# Reshaping a nanobody against a bacterial four-helix bundle protein

The surface this nanobody covers brings together three parts of its target, a bacterial four-helix bundle protein: the N-terminal stretch, a turn between helices in mid-chain, and the C-terminal helix with its trailing loop. Lysine and arginine lend the patch positive charge, while hydrophobic side chains and glycines offer places to pack.

Target sequence: MGNFKDLKAWQHARKLAILSKGAIACLPESERYALADQWRRAAYSVALNIAEGASRRGIKDFRKYLDIARSSLHEVEAILDLVAALDYFRPEDLAQIHAVRQECARTVYGLLRRLPDGPRQPGR

Starting nanobody: QVQLQESGGGLVQAGGSLRLSCAASGSGIWIYEMGWYRQAPGKQRELVAHSIMFEDINYADSVKGRFTISRDNAKNTVYLQMNSLKPEDTAVYYCNAGDLEDDDPDYDYWGQGTQVTVSS

Predicted complex (target, then binder):
């Protein structure tokens, strides 16, 4: 594979991690080792799994790590819904994080849809 | 955004060989599905060969065993080696880059084409 920094998916995931760090710092102390910790791990997991997948020697392995990143993106989405429901943030405070998460998810889904999912066609 | 420039076309006798090149700029090609298409006069554009990364390579039945697509990511270039050429291979050959991270076909990138003419 090539340099993971070429992937828009990774660029979006990196930005998601940076924005998440800022928002996590605004959570109450009671969440430091609970929701804040969970959020940080999920956001890092997106970026790190995209990078790991891009370093693998095969499309099948790349897809495997992209699936993990997809799961972590769903976890971030759920966390964003929870922190709004718990009144830790107003909706407008999370708008940029939501937008970046959506761009990251769109590019990850694009890769998963376009990369072959199985044996090559006959005649190759 | 990637820009594509084909070269290497020309006139060749049947049975001969040509190597087409597609130089890309603006973006690294490893993140694209790279392909060669051709369009003969009065016919629809058809896929000749395409490649996703170095592992998933597919050819049209009419060119299998004669044509080989390859990439050089360091030179940001895709090649089509065309051997045992036939008059039926006469066409304008186009390089294509499909963005793997975007599934909207309106965001595919095309070169301007290079003419290949195979004489009997």
């Amino acid at each position: 594979m090539g340099n993971f920094k070429d992937l828009k998916a990774w660029q979006h995931a990196r930005k998601l991690a940076i924005l998440s760090k800022g928002a996590i710092a605004c959570l109450p102390e009671s969440e430091r080792y609970a929701l804040a910790d969970q959020w940080r791990r999920a956001a890092y997991s997106v970026a790190l799994n995209i990078a790991e997948g891009a370093s693998r020697r095969g499309i099948k392995d790349f897809r495997k790590y992209l699936d993990i990143a997809r799961s972590s993106l769903h976890e971030v989405e759920a966390i964003l819904d929870l922190v709004a429901a718990l009144d830790y943030f107003r909706p407008e405070d999370l708008a940029q994080i939501h937008a970046v998460r959506q761009e990251c998810a769109r590019t990850v889904y694009g890769l998963l849809r376009r990369l072959p999912d199985g044996p090559r066609q006959p005649g190759r | 955004q990637v820009q594509l420039q084909e070269s290497g076309g020309g006139l060749v006798q049947a049975g001969g060989s040509l190597r087409l090149s597609c130089a890309a700029s603006g973006s690294g090609i490893w993140i694209y599905e790279m392909g060669w298409y051709r369009q003969a006069p009065g016919k629809q554009r058809e896929l000749v060969a395409h490649s996703i990364m170095f592992e998933d390579i597919n050819y049209a039945d009419s060119v299998k065993g004669r044509f080989t697509i390859s990439r050089d990511n360091a030179k940001n270039t895709v090649y089509l080696q065309m051997n045992s050429l036939k008059p039926e291979d006469t066409a304008v050959y186009y390089c294509n880059a499909g963005d793997l991270e975007d599934d909207d076909p309106d965001y595919d990138y095309w070169g301007q084409g290079t003419q290949v003419t195979v004489s009997s």

All structures and outcomes here come from computational prediction, not measurement. Each step alters the incumbent, meaning the best design so far. Residues are numbered sequentially along each chain, not by an antibody scheme.

## Step 1: Asp103Ala

Asp103, in the binder's CDR3 loop, forms a salt bridge with target Arg113. Replacing it with alanine leaves predicted binding about the same, and the starting design stays. Alanine still rests against Arg113, so the charge pair apparently adds little.

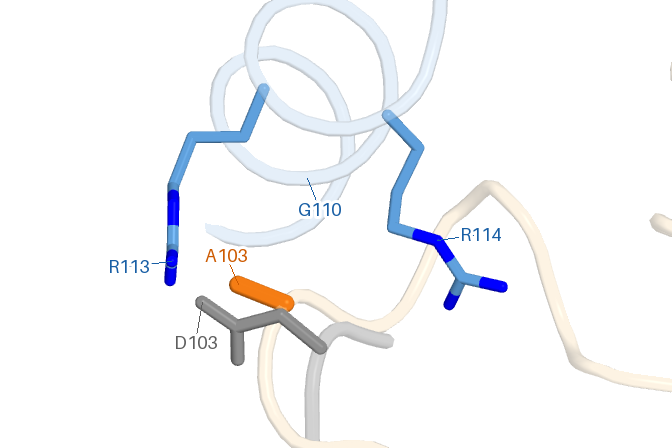
Asp103Ala beside target Gly110, Arg113 and Arg114, with the old side chain gray, the new one orange and target residues blue. The close-ups each come from a single predicted structure, whose polar contacts are dashed; the text follows the consensus of the predictions, so the two can differ.

## Step 2: Leu100Phe

Phenylalanine replaces CDR3's Leu100, whose backbone hydrogen-bonds to that of target Leu111. The variant is predicted to bind far worse and is dropped. It cannot be placed reliably on the target, so a ring too bulky for this spot is only a possible explanation.

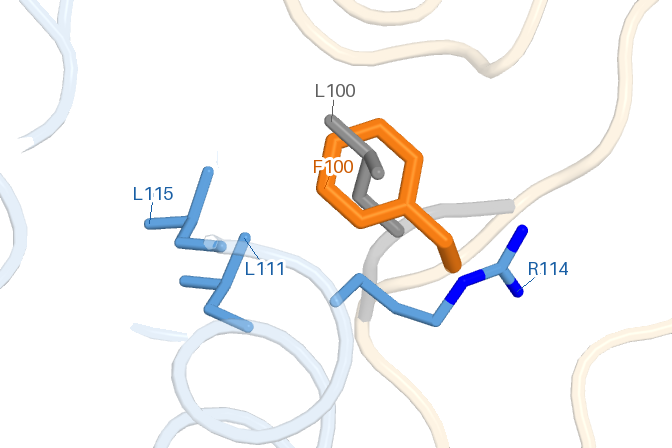
Leu100Phe with target Leu111, Arg114 and Leu115.

## Step 3: Asp103Pro

Binder Asp103, the salt-bridge partner of target Arg113, now becomes proline. The modelled interaction gets stronger, making this the incumbent. Proline lies against target Arg106 and Gly110, and its backbone hydrogen-bonds to Arg113. Its ring restricts backbone motion and may hold CDR3 in a shape that fits the helix.

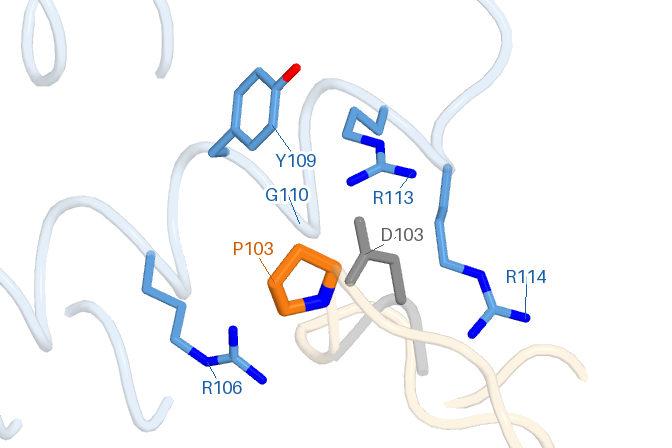
Asp103Pro with target Arg106, Tyr109, Gly110, Arg113 and Arg114.

## Step 4: Pro103Thr

Threonine replaces the new proline, which meets target Arg106, Gly110 and Arg113. Predicted binding weakens, so proline stays. Threonine only grazes Arg106, binder Glu101 loses contact with target Thr107, and binder Asp102 loses its salt bridge to Arg106. Proline therefore seems to help position its neighbours too.

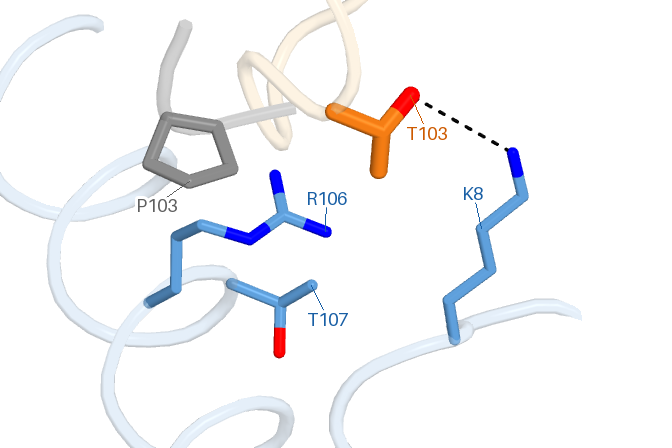
Pro103Thr near target Lys8, Arg106 and Thr107, with the old binder laid onto the new pose.

## Step 5: Asp56Tyr

In CDR2, Asp56 touches target Pro116 and forms a salt bridge with target Arg120. With tyrosine here, the modelled interaction is essentially unchanged, and aspartate is retained. Tyrosine touches both residues, and its broad ring may compensate for the missing charge.

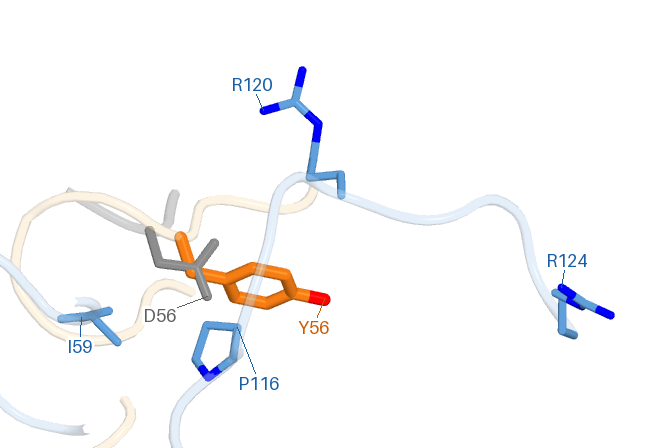
Asp56Tyr with target Ile59, Pro116, Arg120 and Arg124.

## Step 6: Asp102Leu

Leucine takes the place of CDR3's Asp102, which pairs with target Arg106. Predicted binding holds level, so the incumbent stands. Leucine contacts target Lys8, Arg106 and Thr107. Elsewhere the binder gains contacts near the target's N-terminus but loses others, including the backbone hydrogen bond between its Asp99 and target Arg114. These changes may roughly cancel.

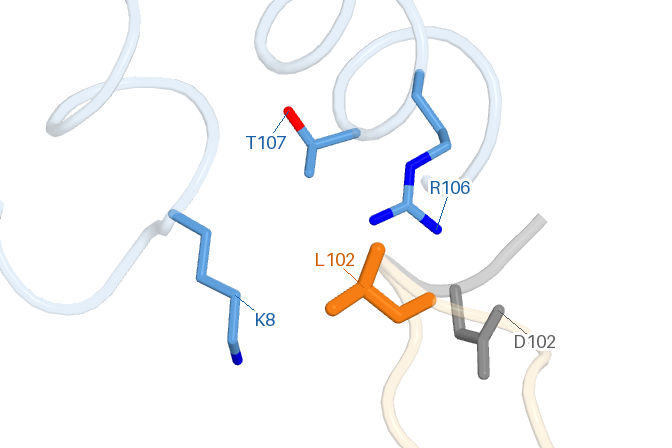
Asp102Leu with target Lys8, Arg106 and Thr107.

## Step 7: Trp30Phe/Asp108Gln

CDR1's Trp30 becomes phenylalanine and CDR3's Asp108 becomes glutamine. The tryptophan covers target Gly2, Asn3, Asp6 and Leu7 and hydrogen-bonds to Asp6, while Asp108 has no lasting target contact.

The pair is predicted to bind worse and is discarded. The pose shifts, the smaller ring keeps only Gly2 and Leu7, and Gln108 finds no steady partner. Reduced packing could be responsible, but so could an indirect effect of Gln108.

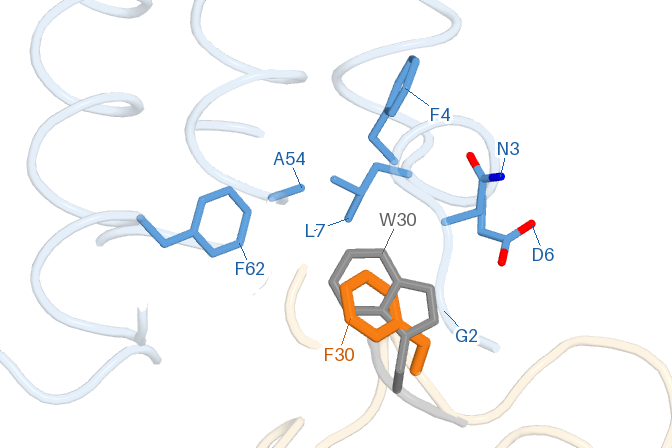
Trp30Phe with target residues including Gly2, Asn3, Asp6 and Leu7.

## Step 8: Tyr59Arg

Arginine replaces CDR2's Tyr59, which shares a backbone hydrogen bond with target Gly123. The modelled interaction gets weaker, and tyrosine stays. Arginine makes no stable contact, while binder Met53 and Asp56 lose touch with target Met1 and Pro116, respectively. A positive charge may be unwelcome beside the target's arginine-rich tail.

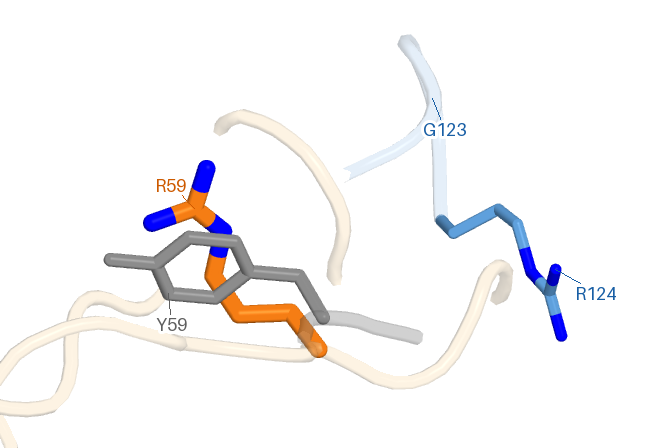
Tyr59Arg with target Gly123 and Arg124.

## Step 9: Glu55Met

CDR2's Glu55 sits against target Gly58 and Ile59 and hydrogen-bonds to the Ile59 backbone. A methionine variant is predicted to bind worse and is not kept. It still touches Ile59, but the hydrogen bond and Gly58 contact disappear. This turn may prefer an acidic neighbour to a long hydrophobic one.

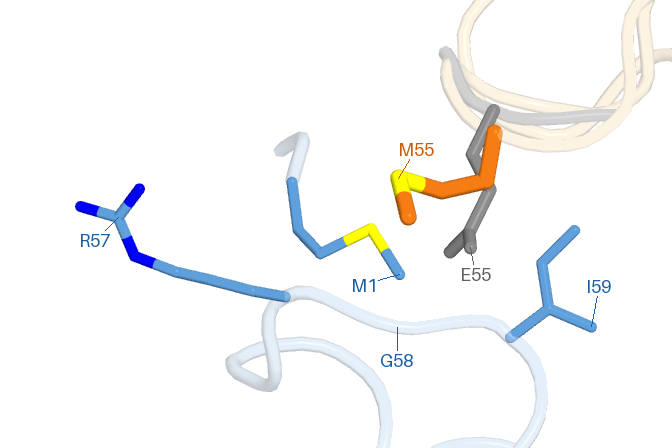
Glu55Met with target Met1, Arg57, Gly58 and Ile59.

## Step 10: Leu100Gln

Binder Leu100, bonded backbone to backbone with target Leu111, changes to glutamine. Predicted binding falls sharply, so leucine remains. The hydrogen bond survives, yet the pose shifts and binder Ile52 leaves target Ile59 and Pro116. Leucine's hydrophobic side chain may help seat the binder in a way that a polar amide cannot.

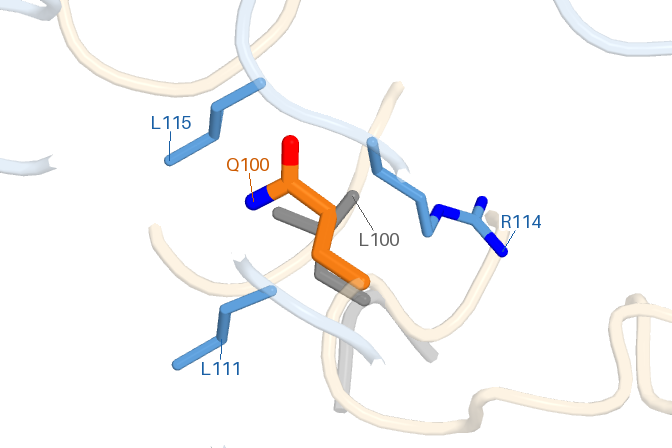
Leu100Gln with target Leu111, Arg114 and Leu115.

## Step 11: Ile31Ser/Glu55Asp

Serine replaces CDR1's Ile31, which leans on target Leu7, and aspartate replaces binder Glu55, which engages target Gly58 and Ile59. Together they are predicted to bind better, and both enter the incumbent.

Ser31 only brushes Leu7, and Asp55 has no steady contact. The gains lie elsewhere: binder Trp30 reaches target Ala54, binder Phe54 meets target Arg57, and binder His50 hydrogen-bonds to target Arg120. Meanwhile Trp30 lets go of target Asp6, and binder Glu33 loses its salt bridge to target Arg114. Shorter side chains may let nearby rings settle in, though neither substitution can be credited alone.

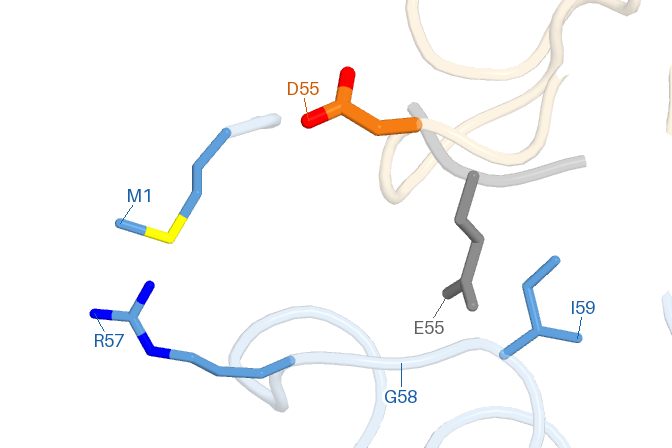
Glu55Asp with target Met1, Arg57, Gly58 and Ile59.

## Step 12: Asp56Tyr

Tyrosine is tried again at binder Asp56, which now touches target Ile59 and pairs with target Arg120. Predicted binding hardly moves, and the incumbent is unchanged. The ring contacts target Ile59, Pro116 and Arg120, perhaps offsetting the loss of the salt bridge and of binder His50's hydrogen bond to Arg120.

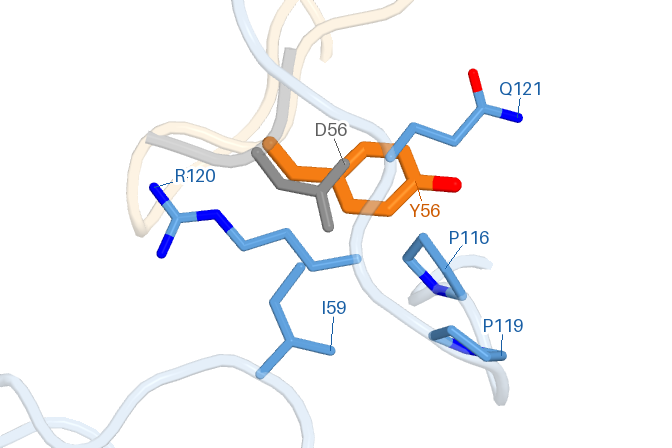
Asp56Tyr with target residues including Ile59, Pro116 and Arg120.

## Step 13: Ser31Gly

Binder Ser31, in light contact with target Leu7, becomes glycine. The modelled interaction strengthens, and glycine is carried forward. The Leu7 contact stays faint, but binder Glu101 gains a salt bridge to target Lys8, while binder Asp102 loses a backbone hydrogen bond to target Arg114. Local contacts do not explain the gain; glycine's backbone freedom may help the loops adjust.

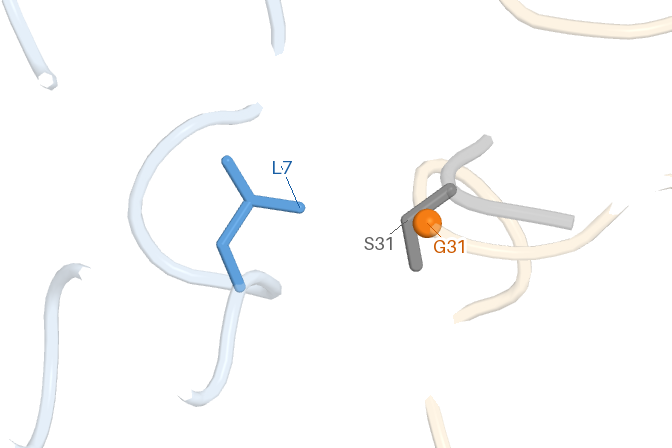
Ser31Gly beside target Leu7.

## Step 14: Trp30Phe/Asp56Tyr

Phenylalanine replaces binder Trp30, now spanning target Gly2, Asn3, Leu7, Ala54 and Phe62, and tyrosine replaces binder Asp56, beside target Ile59 and Arg120. The variant is predicted to bind about equally well and is not adopted. Phe30 retains only Leu7 and Ala54, while Tyr56 trades the salt bridge for contact with target Pro116. Each change may be tolerated, or their effects may balance.

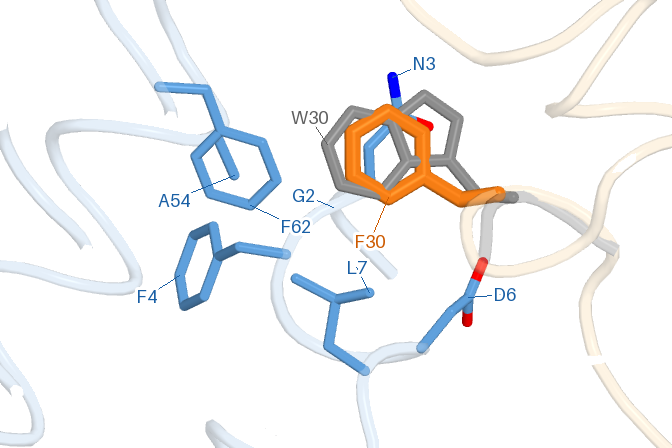
Trp30Phe with target residues including Gly2, Leu7, Ala54 and Phe62.

## Step 15: Leu100Asn

Asparagine, similar to leucine in shape but polar, replaces binder Leu100 at its backbone link to target Leu111. The modelled interaction becomes much weaker, and the substitution is rejected. The link persists, and binder Trp30's lost contact with target Gly2 hardly explains so large a drop. Taken with phenylalanine and glutamine, this suggests that both shape and hydrophobicity matter here.

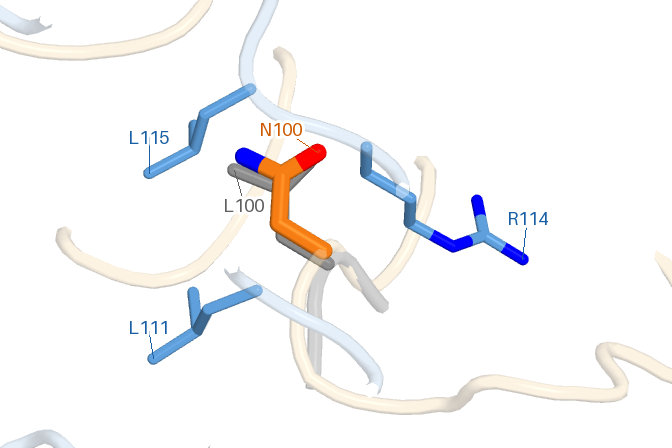
Leu100Asn with target Leu111, Arg114 and Leu115.

## Step 16: Trp30Phe/Glu33Asp

In CDR1, Trp30 becomes phenylalanine and Glu33 becomes aspartate. The tryptophan bridges the target's N-terminal stretch and its Ala54 and Phe62, while the glutamate skims target Arg114 and Arg120.

Predicted binding is much the same, so neither is kept. Phe30 contacts target Gly2, Asn3, Asp6, Leu7 and Ala54, and Asp33 has no regular partner. In this setting a smaller ring seems adequate, and Glu33's glancing contacts appear dispensable.

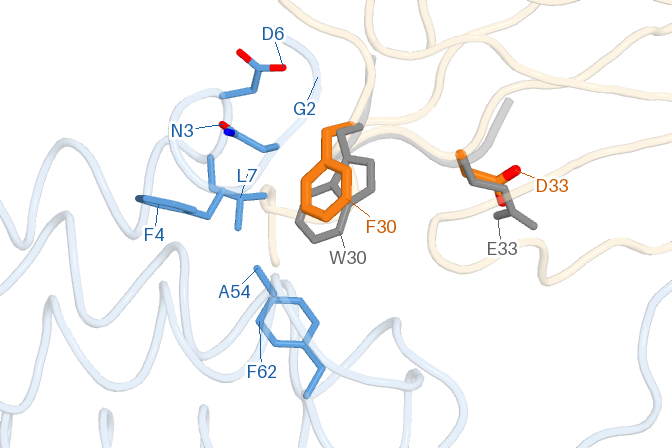
Trp30Phe/Glu33Asp with target residues including Gly2, Asn3, Asp6, Leu7 and Ala54.

## Step 17: Ile52Leu/Phe54Trp

In CDR2, leucine replaces Ile52, which contacts target Ile59 and Pro116. Tryptophan replaces binder Phe54, which nestles among target Ala54, Arg57, Gly58, Ile59 and Phe62.

This combination is predicted to bind worse, and the incumbent holds. Leu52 keeps the same partners, Trp54 exchanges target Arg57 for Arg56, and binder Met53 loses target Leu115. Altered branching or a larger ring may disturb a close fit, but their effects cannot be separated.

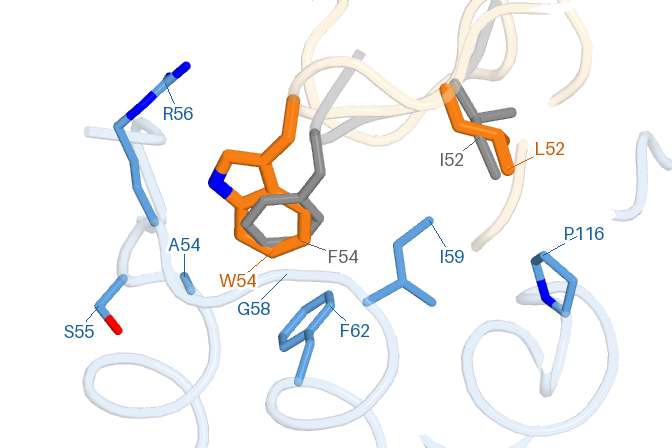
Ile52Leu/Phe54Trp with target residues including Ala54, Arg56, Ile59, Phe62 and Pro116.

## The resulting design: Ile31Gly/Glu55Asp/Asp103Pro

The best design is the incumbent from step 13. It is predicted to bind far better than the starting nanobody, and its interface is modelled with confidence.

Final sequence: QVQLQESGGGLVQAGGSLRLSCAASGSGIWGYEMGWYRQAPGKQRELVAHSIMFDDINYADSVKGRFTISRDNAKNTVYLQMNSLKPEDTAVYYCNAGDLEDPDPDYDYWGQGTQVTVSS

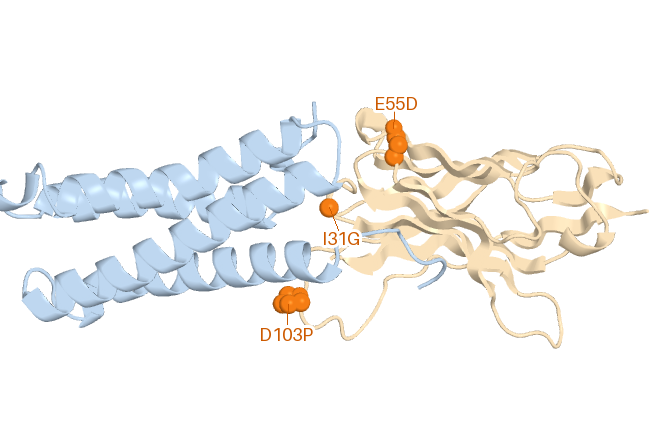
The whole final complex, with the target pale blue, the binder pale orange and side chains that differ from the start as orange spheres.

## What this target wants from a binder

Along the target's C-terminal helix, the predictions favor a CDR3 with leucine at 100 and proline at 103. Acidic residues around them meet the target's positive charges: Asp99 and Glu101 pair with target Lys8, Asp102 with target Arg106, and Asp104 with target Arg113. Not every salt bridge is essential, since leucine at binder position 102 or tyrosine at 56 does about as well as aspartate in the models.

Around target Leu7, Ala54, Ile59 and Phe62, the modelled packing comes from binder Trp30, Ile52, Met53 and Phe54. Phenylalanine can serve at 30 in some combinations, without a predicted gain. Beside these large residues, the predictions favor small ones: glycine at 31 and, on evidence from a paired change only, aspartate at 55.

Above all, the predictions argue against an aromatic ring or a polar amide at binder position 100. They also disfavor threonine in place of Pro103, methionine at 55, arginine at 59, and the pairs Trp30Phe/Asp108Gln and Ile52Leu/Phe54Trp. The favored binder keeps its hydrophobic contacts, faces the basic surface with acidic residues, and has loops shaped to bring both into place.